Editing an antibody against a rhodanese-like domain

The surface covered by this antibody Fv consisted of a helix end, a strand and neighbouring loops on a rhodanese-like domain-containing protein from the Asgard group. Nothing here was measured, and all structures and outcomes were predicted.

The target sequence was: MSWLIEIISREDLWSKIEKGDKFKLLDVRDTPDYKREHIVGALHVLIAKMDKKNLKKLLSEDDLIITYSKDVDCPASGIAAVKLQNLGYKNVLRYRGGWQEWKNSNLPTE

The starting antibody was: VH: QVQLVQSGAEVKKPGASVKVSCKASGYTFTNYFMHWVRQAPGQGLEWMGYILPFDGGTKYNEKFKGKATMTSDTSASTAYMELSSLRSDDTAVYYCARSELLAPHLLDYWGQGTTVTVSS VL: DIVMTQSPSTLSASVGDRVTITCKASQSIKDDLAWYQQKPGKAPKLLISDADTLQSGVPSRFSGSGSGTEFTLTISSLQPDDFATYFCQQTYSSLLTFGQGTKLEIK

Predicted structure:
Amino acid sequence: MSWLIEIISREDLWSKIEKGDKFKLLDVRDTPDYKREHIVGALHVLIAKMDKKNLKKLLSEDDLIITYSKDVDCPASGIAAVKLQNLGYKNVLRYRGGWQEWKNSNLPTE
Amino acid sequence: QVQLVQSGAEVKKPGASVKVSCKASGYTFTNYFMHWVRQAPGQGLEWMGYILPFDGGTKYNEKFKGKATMTSDTSASTAYMELSSLRSDDTAVYYCARSELLAPHLLDYWGQGTTVTVSS
Amino acid sequence: DIVMTQSPSTLSASVGDRVTITCKASQSIKDDLAWYQQKPGKAPKLLISDADTLQSGVPSRFSGSGSGTEFTLTISSLQPDDFATYFCQQTYSSLLTFGQGTKLEIK
């Protein structure tokens, strides 16, 4: 059996924020989309630039890391999550609903 | 300019209550935590809890559950903390301080403090 | 609770001195440590986050270092404006805790 990426719901992601849990939120969309508007506190990481050297500036190996992309049909957040696991990051979740679901729910952005 | 302006000093008798306000400006009030921190005379800093104005969610240091009640009024961009059943050892300066949603434990801006004195 | 212990409690120094203040955590907090400066009658002011990241507007003579359980705040050349009380705070746990403070006095 290959790797399995656990999915986190919008509700559980918001609950983590509200309760002051510590985690890293990665927006893996294109740069213009990130700059225009993103989930509050999200770090921008292009999948093409995900390597150990670049990620060490942003992440520790034991961080809880949550990836998101454009919407529920976009595979990018899953691709990013797998790549993170292959680089040694053990605690990775995928927020599949992504930017579109968050925005439509009127949750905090910046 | 982020600014937190607190209500003025209060002198209370034991058994009374007090409500301290913290008016925020220069940022989106609902998108940041608002914390309360106390400093007794000659003492260090002690975290009391926070409110998230976005949905009214709160978290209290267990020591202050039942003593402190944290609320907010989004239309006034103002956070409140009420202290009940005051005792002389509640005498302190009370600060509000904010944090970002994904840096929830880092207090980046503070109010000027409100002195509460409890004496008979 | 994560207990934060500062040393020394009081430090006397002269303008131009290099000073170091130490903060020890009762368990590993990785690099999740903040430093605050508090002048008499004033609110604390955030100086450093994540052990070593200077906040905007903080003079470059301030620096932080450390990870795990031991951390330092260094002022490379004291200025008159630097005489204050300094607090560390762990930002690791949702139960925020502060060191007891270090009072930096003019000699």
């Amino acid at each position: 059996m290959s790797w399995l990426i656990e999915i986190i719901s919008r509700e559980d992601l918001w609950s983590k924020i509200e309760k002051g849990d510590k985690f890293k939120l990665l927006d893996v969309r294109d740069t213009p989309d990130y700059k225009r508007e993103h989930i509050v506190g999200a770090l921008h990481v292009l999948i093409a630039k995900m390597d150990k050297k670049n990620l060490k500036k942003l992440l520790s190996e034991d961080d809880l890391i949550i990836t998101y992309s454009k919407d529920v049909d976009c595979p990018a957040s899953g691709i990013a999550a797998v790549k993170l696991q292959n680089l040694g990051y053990k605690n990775v979740l995928r927020y599949r609903g992504g930017w579109q679901e968050w925005k439509n729910s009127n949750l905090p952005t910046e | 300019q982020v600014q937190l302006v607190q209500s003025g000093a209060e002198v209370k008798k034991p058994g009374a209550s007090v409500k301290v306000s913290c008016k925020a400006s220069g940022y989106t009030f609902t998108n940041y935590f608002m914390h309360w921190v106390r400093q007794a005379p000659g003492q260090g800093l002690e975290w009391m809890g926070y409110i998230l104005p976005f949905d009214g969610g709160t978290k209290y240091n267990e020591k202050f559950k039942g003593k402190a009640t944290m609320t907010s009024d989004t239309s006034a961009s103002t956070a409140y903390m009420e202290l009940s059943s005051l005792r002389s050892d509640d005498t302190a300066v009370y600060y509000c301080a904010r944090s970002e949603l994904l840096a929830p434990h880092l207090l980046d801006y503070w109010g000027q403090g409100t002195t509460v004195t409890v004496s008979s | 609770d994560i207990v934060m212990t500062q040393s020394p409690s009081t430090l006397s120094a002269s303008v131009g001195d290099r000073v170091t203040i130490t903060c020890k955590a009762s368990q590993s907090i990785k690099d999740d440590l903040a430093w605050y400066q508090q002048k008499p009658g004033k609110a604390p002011k955030l100086l450093i986050s994540d052990a070593d990241t200077l906040q905007s507007g903080v003079p470059s003579r301030f620096s932080g270092s450390g990870s795990g359980t031991e951390f330092t705040l260094t002022i490379s050349s004291l200025q008159p404006d630097d005489f204050a009380t300094y607090f560390c705070q762990q930002t690791y746990s949702s139960l925020l805790t502060f060191g007891q403070g270090t009072k930096l006095e003019i000699k």

Numbering is sequential along each chain. Antibody residues are labelled heavy or light, and unlabelled residues belong to the target. Each round edited the parent, meaning the best design so far.

Round 1 combined heavy F33W in CDR-H1 with heavy L52F in CDR-H2, and the variant showed essentially unchanged predicted binding. The tryptophan kept the contact with E18 and added W14, while the new phenylalanine kept W14 and exchanged E18 for P108. Elsewhere, light D31 gained a salt bridge to K22, but heavy H105 released G20 and K22. Gains and losses may have cancelled, and the parent was retained.

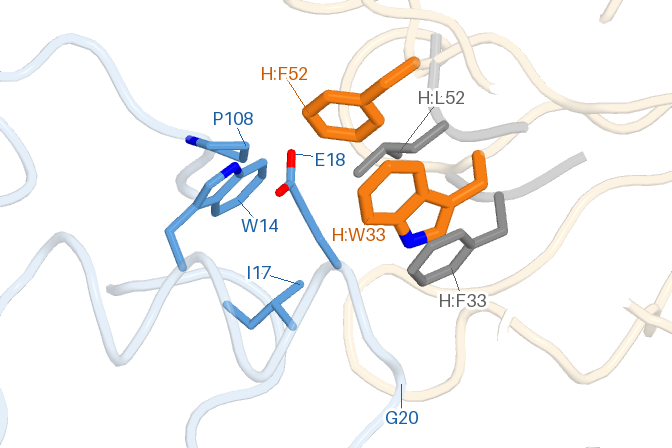
Heavy F33W and L52F near target W14, E18 and P108, with old side chains gray, new ones orange and target residues blue. The close-ups each come from a single predicted structure, whose polar contacts are dashed; the discussion ignores those that don't recur across predictions.

In round 2, with heavy Y50T and L102Q, predicted engagement waned sharply. The tyrosine, in CDR-H2, had hydrogen-bonded to the backbone of E18 and K19, and the leucine, in CDR-H3, had nestled among I17, F23, L25 and G41. The variant could not be placed reliably and was dropped. Threonine's shorter reach and a polar amide in a hydrophobic patch were both possible causes.

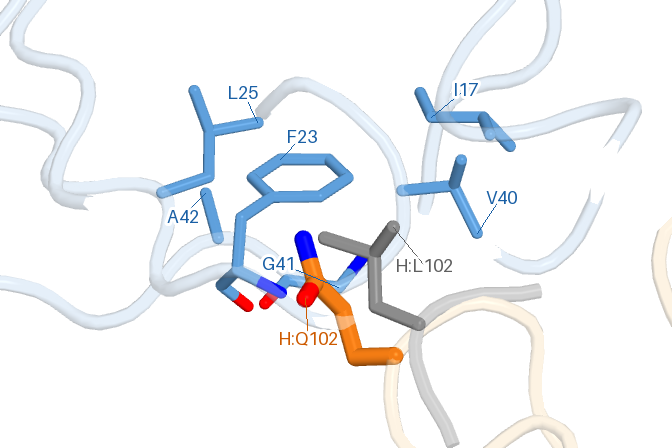
Heavy L102Q among target I17, F23, L25 and G41.

Round 3 introduced heavy H105Q and light Y92W, and affinity was estimated to be far lower than the parent's. The histidine had bonded to the G20 backbone and rested against K22, which the CDR-L3 tyrosine only grazed. Losing the histidine's contacts may have mattered, but the rejected variant gave no dependable structure to examine.

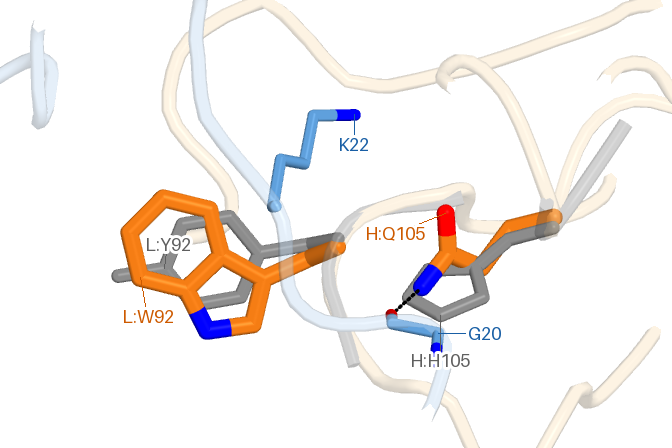
Heavy H105Q and light Y92W beside target G20 and K22.

In round 4, heavy N31H and F33H greatly improved predicted binding. Within CDR-H1, heavy H31 settled against P108, which asparagine had only brushed, and heavy H33 traded contact with E18 for a hydrogen bond to the I17 backbone. A histidine ring can lie flat on proline or bond to backbone, so either edit could have helped. This variant became the parent.

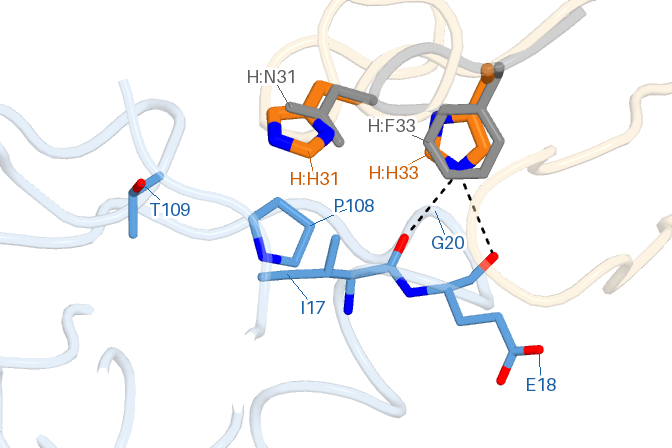
Heavy N31H and F33H with target I17, E18 and P108.

Round 5, heavy H31L with H33F, was likely a major setback. Leucine still touched P108, while the restored phenylalanine gave up the I17 hydrogen bond and returned to E18. The cost could have come from losing that bond or the ring beside the proline, and both histidines stayed.

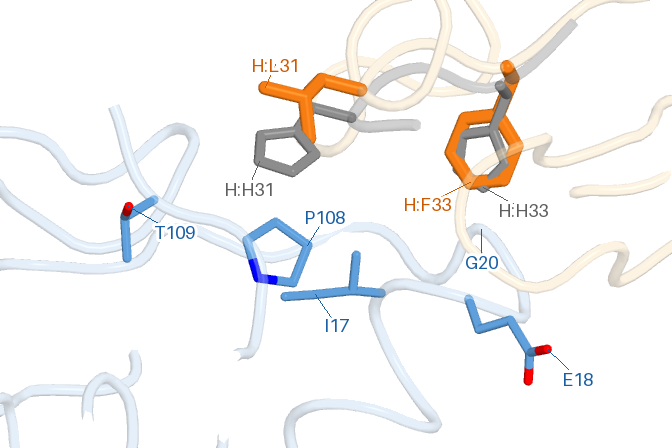
Heavy H31L and H33F with target I17, E18 and P108.

The round 6 variant, heavy D55S with G57K, showed better predicted binding. The aspartate had hydrogen-bonded to W14 but held a negative charge close to E18. Serine bonded to E18 instead, and lysine lay against that glutamate where glycine had scarcely reached it. A less acidic CDR-H2 plausibly suited this spot, and both edits were carried forward.

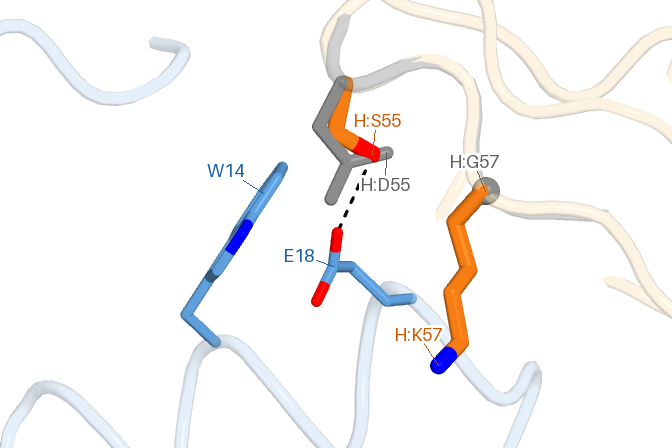
Heavy D55S and G57K beside target W14 and E18.

With heavy L102I and light Y92K in round 7, modelled engagement waned. Isoleucine kept I17, F23 and G41 but lost L25, while the lysine remained as marginal to K22 as the tyrosine had been. Branching nearer the backbone may have fitted the hydrophobic patch less well, although the lysine could also have contributed. Neither edit was kept.

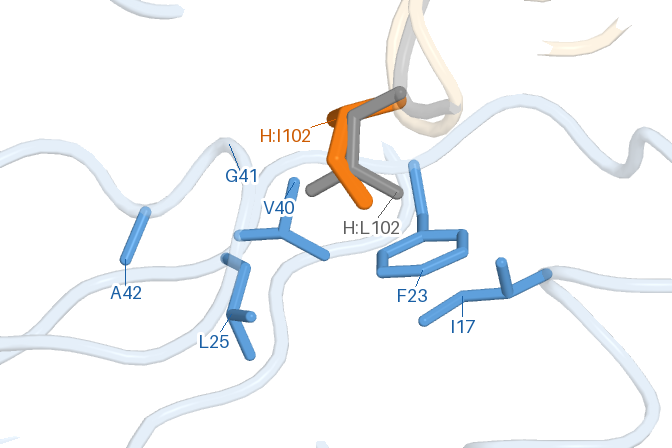
Heavy L102I among target I17, F23, L25 and G41.

Round 8 paired heavy L101Y with light T91S, and estimated affinity fell far below the parent's. The tyrosine retained the CDR-H3 leucine's contacts with I17, V40 and P108 and added W14. However, the backbone hydrogen bond from light 91 to K22 disappeared, as did one that heavy Y50 made to G20 in this parent. The larger ring may have shifted the interface, and the pair was discarded.

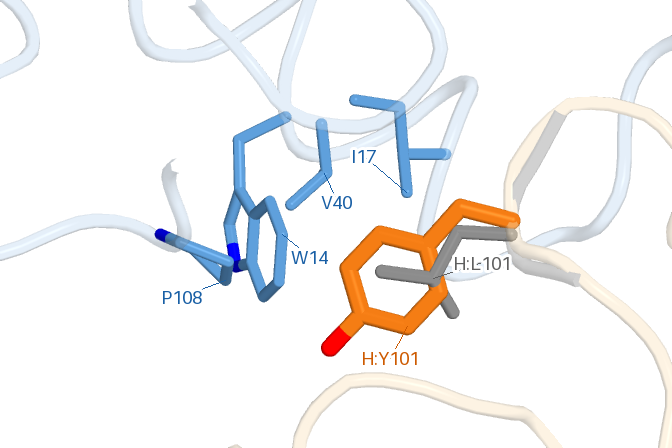
Heavy L101Y with target W14, I17, V40 and P108.

In round 9, heavy S55E and L102I severely weakened predicted binding. No trustworthy arrangement of the complex emerged. Glutamate replaced a hydrogen-bond partner of E18 with a like charge, which probably compounded any poor fit of isoleucine near L25. The parent stood.

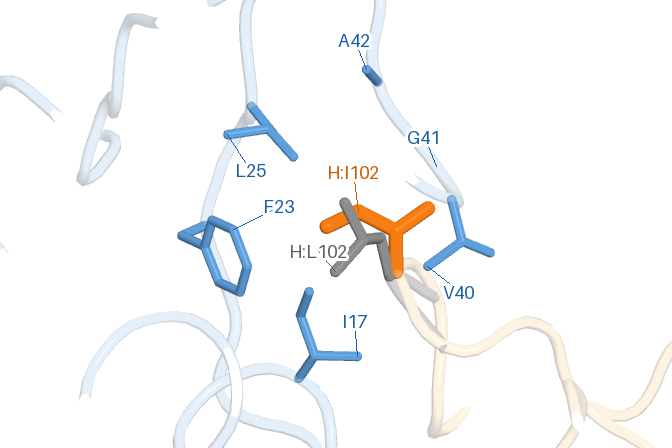
Heavy L102I with target I17, F23, L25 and G41.

Heavy L101G with L102I, in round 10, was likely a large step backward. Glycine gave up the contacts with I17, V40 and P108, and isoleucine held only F23 and G41. Heavy H33 gained a bond to the E18 backbone as heavy Y50 lost its bond to G20. Stripping hydrophobic surface from CDR-H3 seemed the main cost, and the edits were dropped.

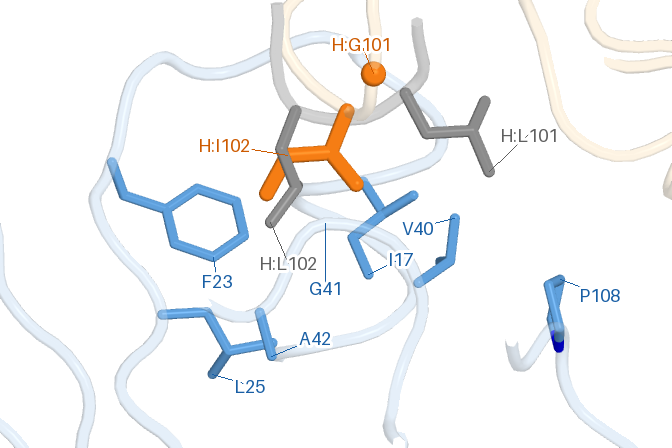
Heavy L101G and L102I with target I17, F23, V40 and P108.

The round 11 variant, heavy S55R with L101S, showed much poorer predicted binding. Arginine lost the hydrogen bond to E18 and only skimmed the surface, while the small, polar serine lost the leucine's hold on I17, V40 and P108. Heavy Y50 also released G20, and heavy H105 left K22. An opposite charge near E18 apparently could not offset these losses, and the parent remained.

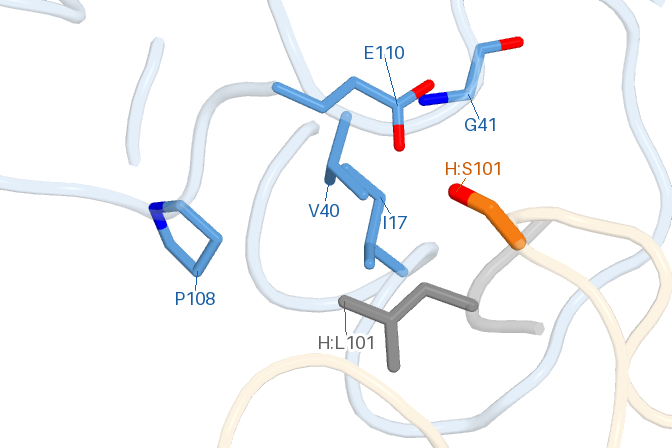
Heavy L101S near target I17, V40, P108 and E110.

In round 12, with heavy H31L and light D52S, computed engagement waned. Leucine touched P108 as histidine had, and light 52, in CDR-L2, made no lasting target contact in either form. The contacts did not explain the decline, and the variant was set aside.

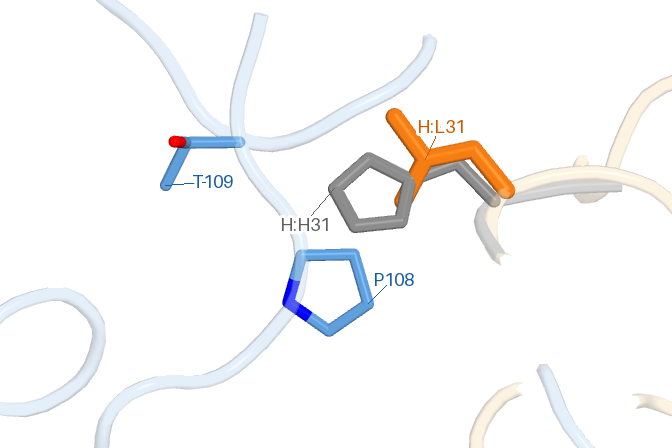
Heavy H31L beside target P108 and T109.

Round 13 brought heavy H33F and A103R, and affinity was estimated to be higher than the parent's. Phenylalanine exchanged the I17 backbone bond for contact with E18, while neither alanine nor arginine in CDR-H3 touched the target consistently. The contacts left the gain unexplained, though the I17 bond was evidently dispensable here. Both edits entered the new parent.

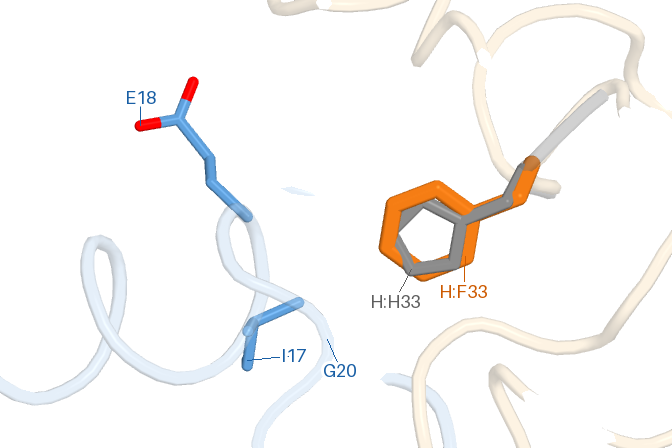
Heavy H33F near target I17, E18 and G20.

In round 14, heavy S55R and L101T weakened predicted binding. Arginine again forfeited the hydrogen bond to E18, and threonine kept I17 but lost V40 and P108. It was probably too short to span the patch as leucine did, although the two effects could not be separated. Neither edit was retained.

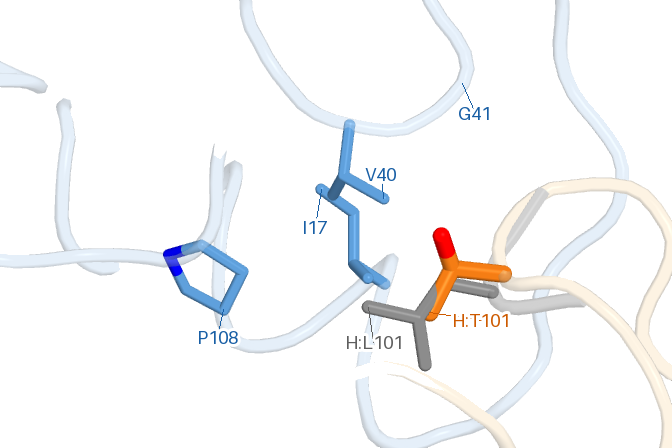
Heavy L101T with target I17, V40 and P108.

Round 15, heavy F33M with F54H, was likely a setback. Methionine made only glancing contact around E18. Histidine kept W14 and P108 and bonded to the N106 backbone, but lost L107. Heavy H31 and K59 also gained bonds to the target backbone, yet the added polar contacts apparently did not repay the lost phenylalanine packing. The parent was kept.

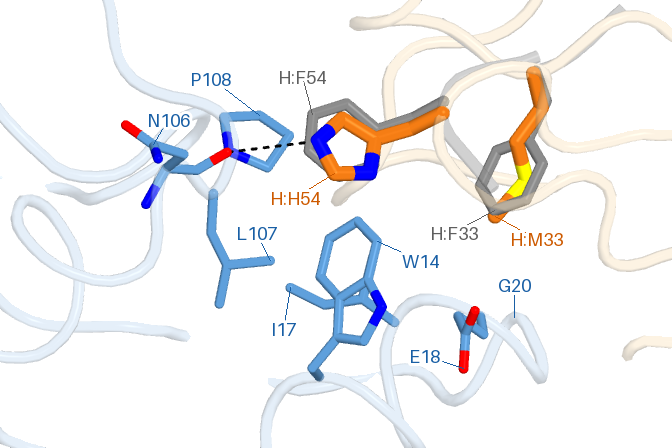
Heavy F33M and F54H with target W14, E18, N106, L107 and P108.

The round 16 variant, heavy F33K with Y50R, showed poorer predicted binding. Lysine replaced the ring's contact on E18 with bonds to the I17 and E18 backbone, while arginine kept the tyrosine's bond to E18 but lost K19. Flexible, positively charged side chains may have fitted this helix end less well than rings, and the pair was rejected.

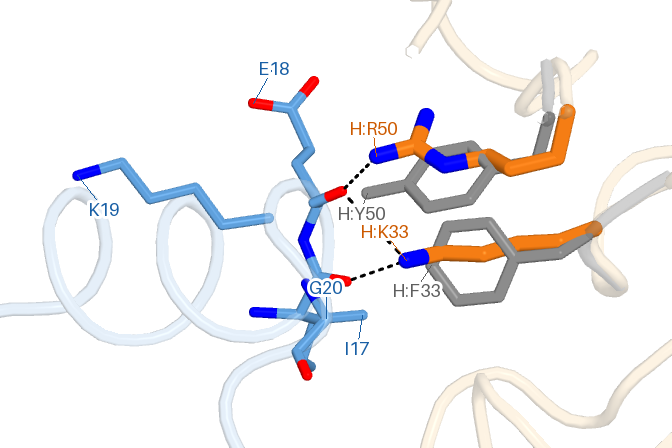
Heavy F33K and Y50R beside target I17, E18, K19 and G20.

The best design came from round 13. It carried heavy N31H, D55S, G57K and A103R, had a confidently modelled interface and was predicted to bind far better than the start.

Its sequence was: VH: QVQLVQSGAEVKKPGASVKVSCKASGYTFTHYFMHWVRQAPGQGLEWMGYILPFSGKTKYNEKFKGKATMTSDTSASTAYMELSSLRSDDTAVYYCARSELLRPHLLDYWGQGTTVTVSS VL: DIVMTQSPSTLSASVGDRVTITCKASQSIKDDLAWYQQKPGKAPKLLISDADTLQSGVPSRFSGSGSGTEFTLTISSLQPDDFATYFCQQTYSSLLTFGQGTKLEIK

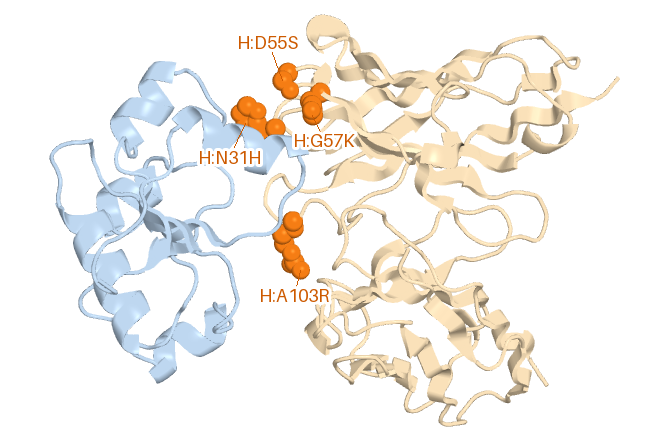
The final complex, with the target pale blue, the antibody pale orange and side chains that differ from the start as orange spheres.

Because edits came in pairs, the preference at each position remained an inference. The predictions favored a hydrophobic centre, with heavy L101 spanning I17, V40 and P108 and heavy L102 reaching F23 and L25. Around it they favored rings: heavy H31 and F54 against P108, phenylalanine or histidine at heavy 33, and heavy Y50 and H105 bonding to the backbone from E18 to G20. Near E18, they preferred a small hydrogen-bonding residue at heavy 55 together with lysine at heavy 57. Heavy R103 accompanied a gain without a clear role. At the rim, light K30 and D32 formed salt bridges with D62 and K22 respectively, and the backbone of light T91 bonded to K22.

The predictions argued against placing an acid beside E18, changing the size, branching or polarity of the central leucines, and giving up good packing merely to add hydrogen bonds.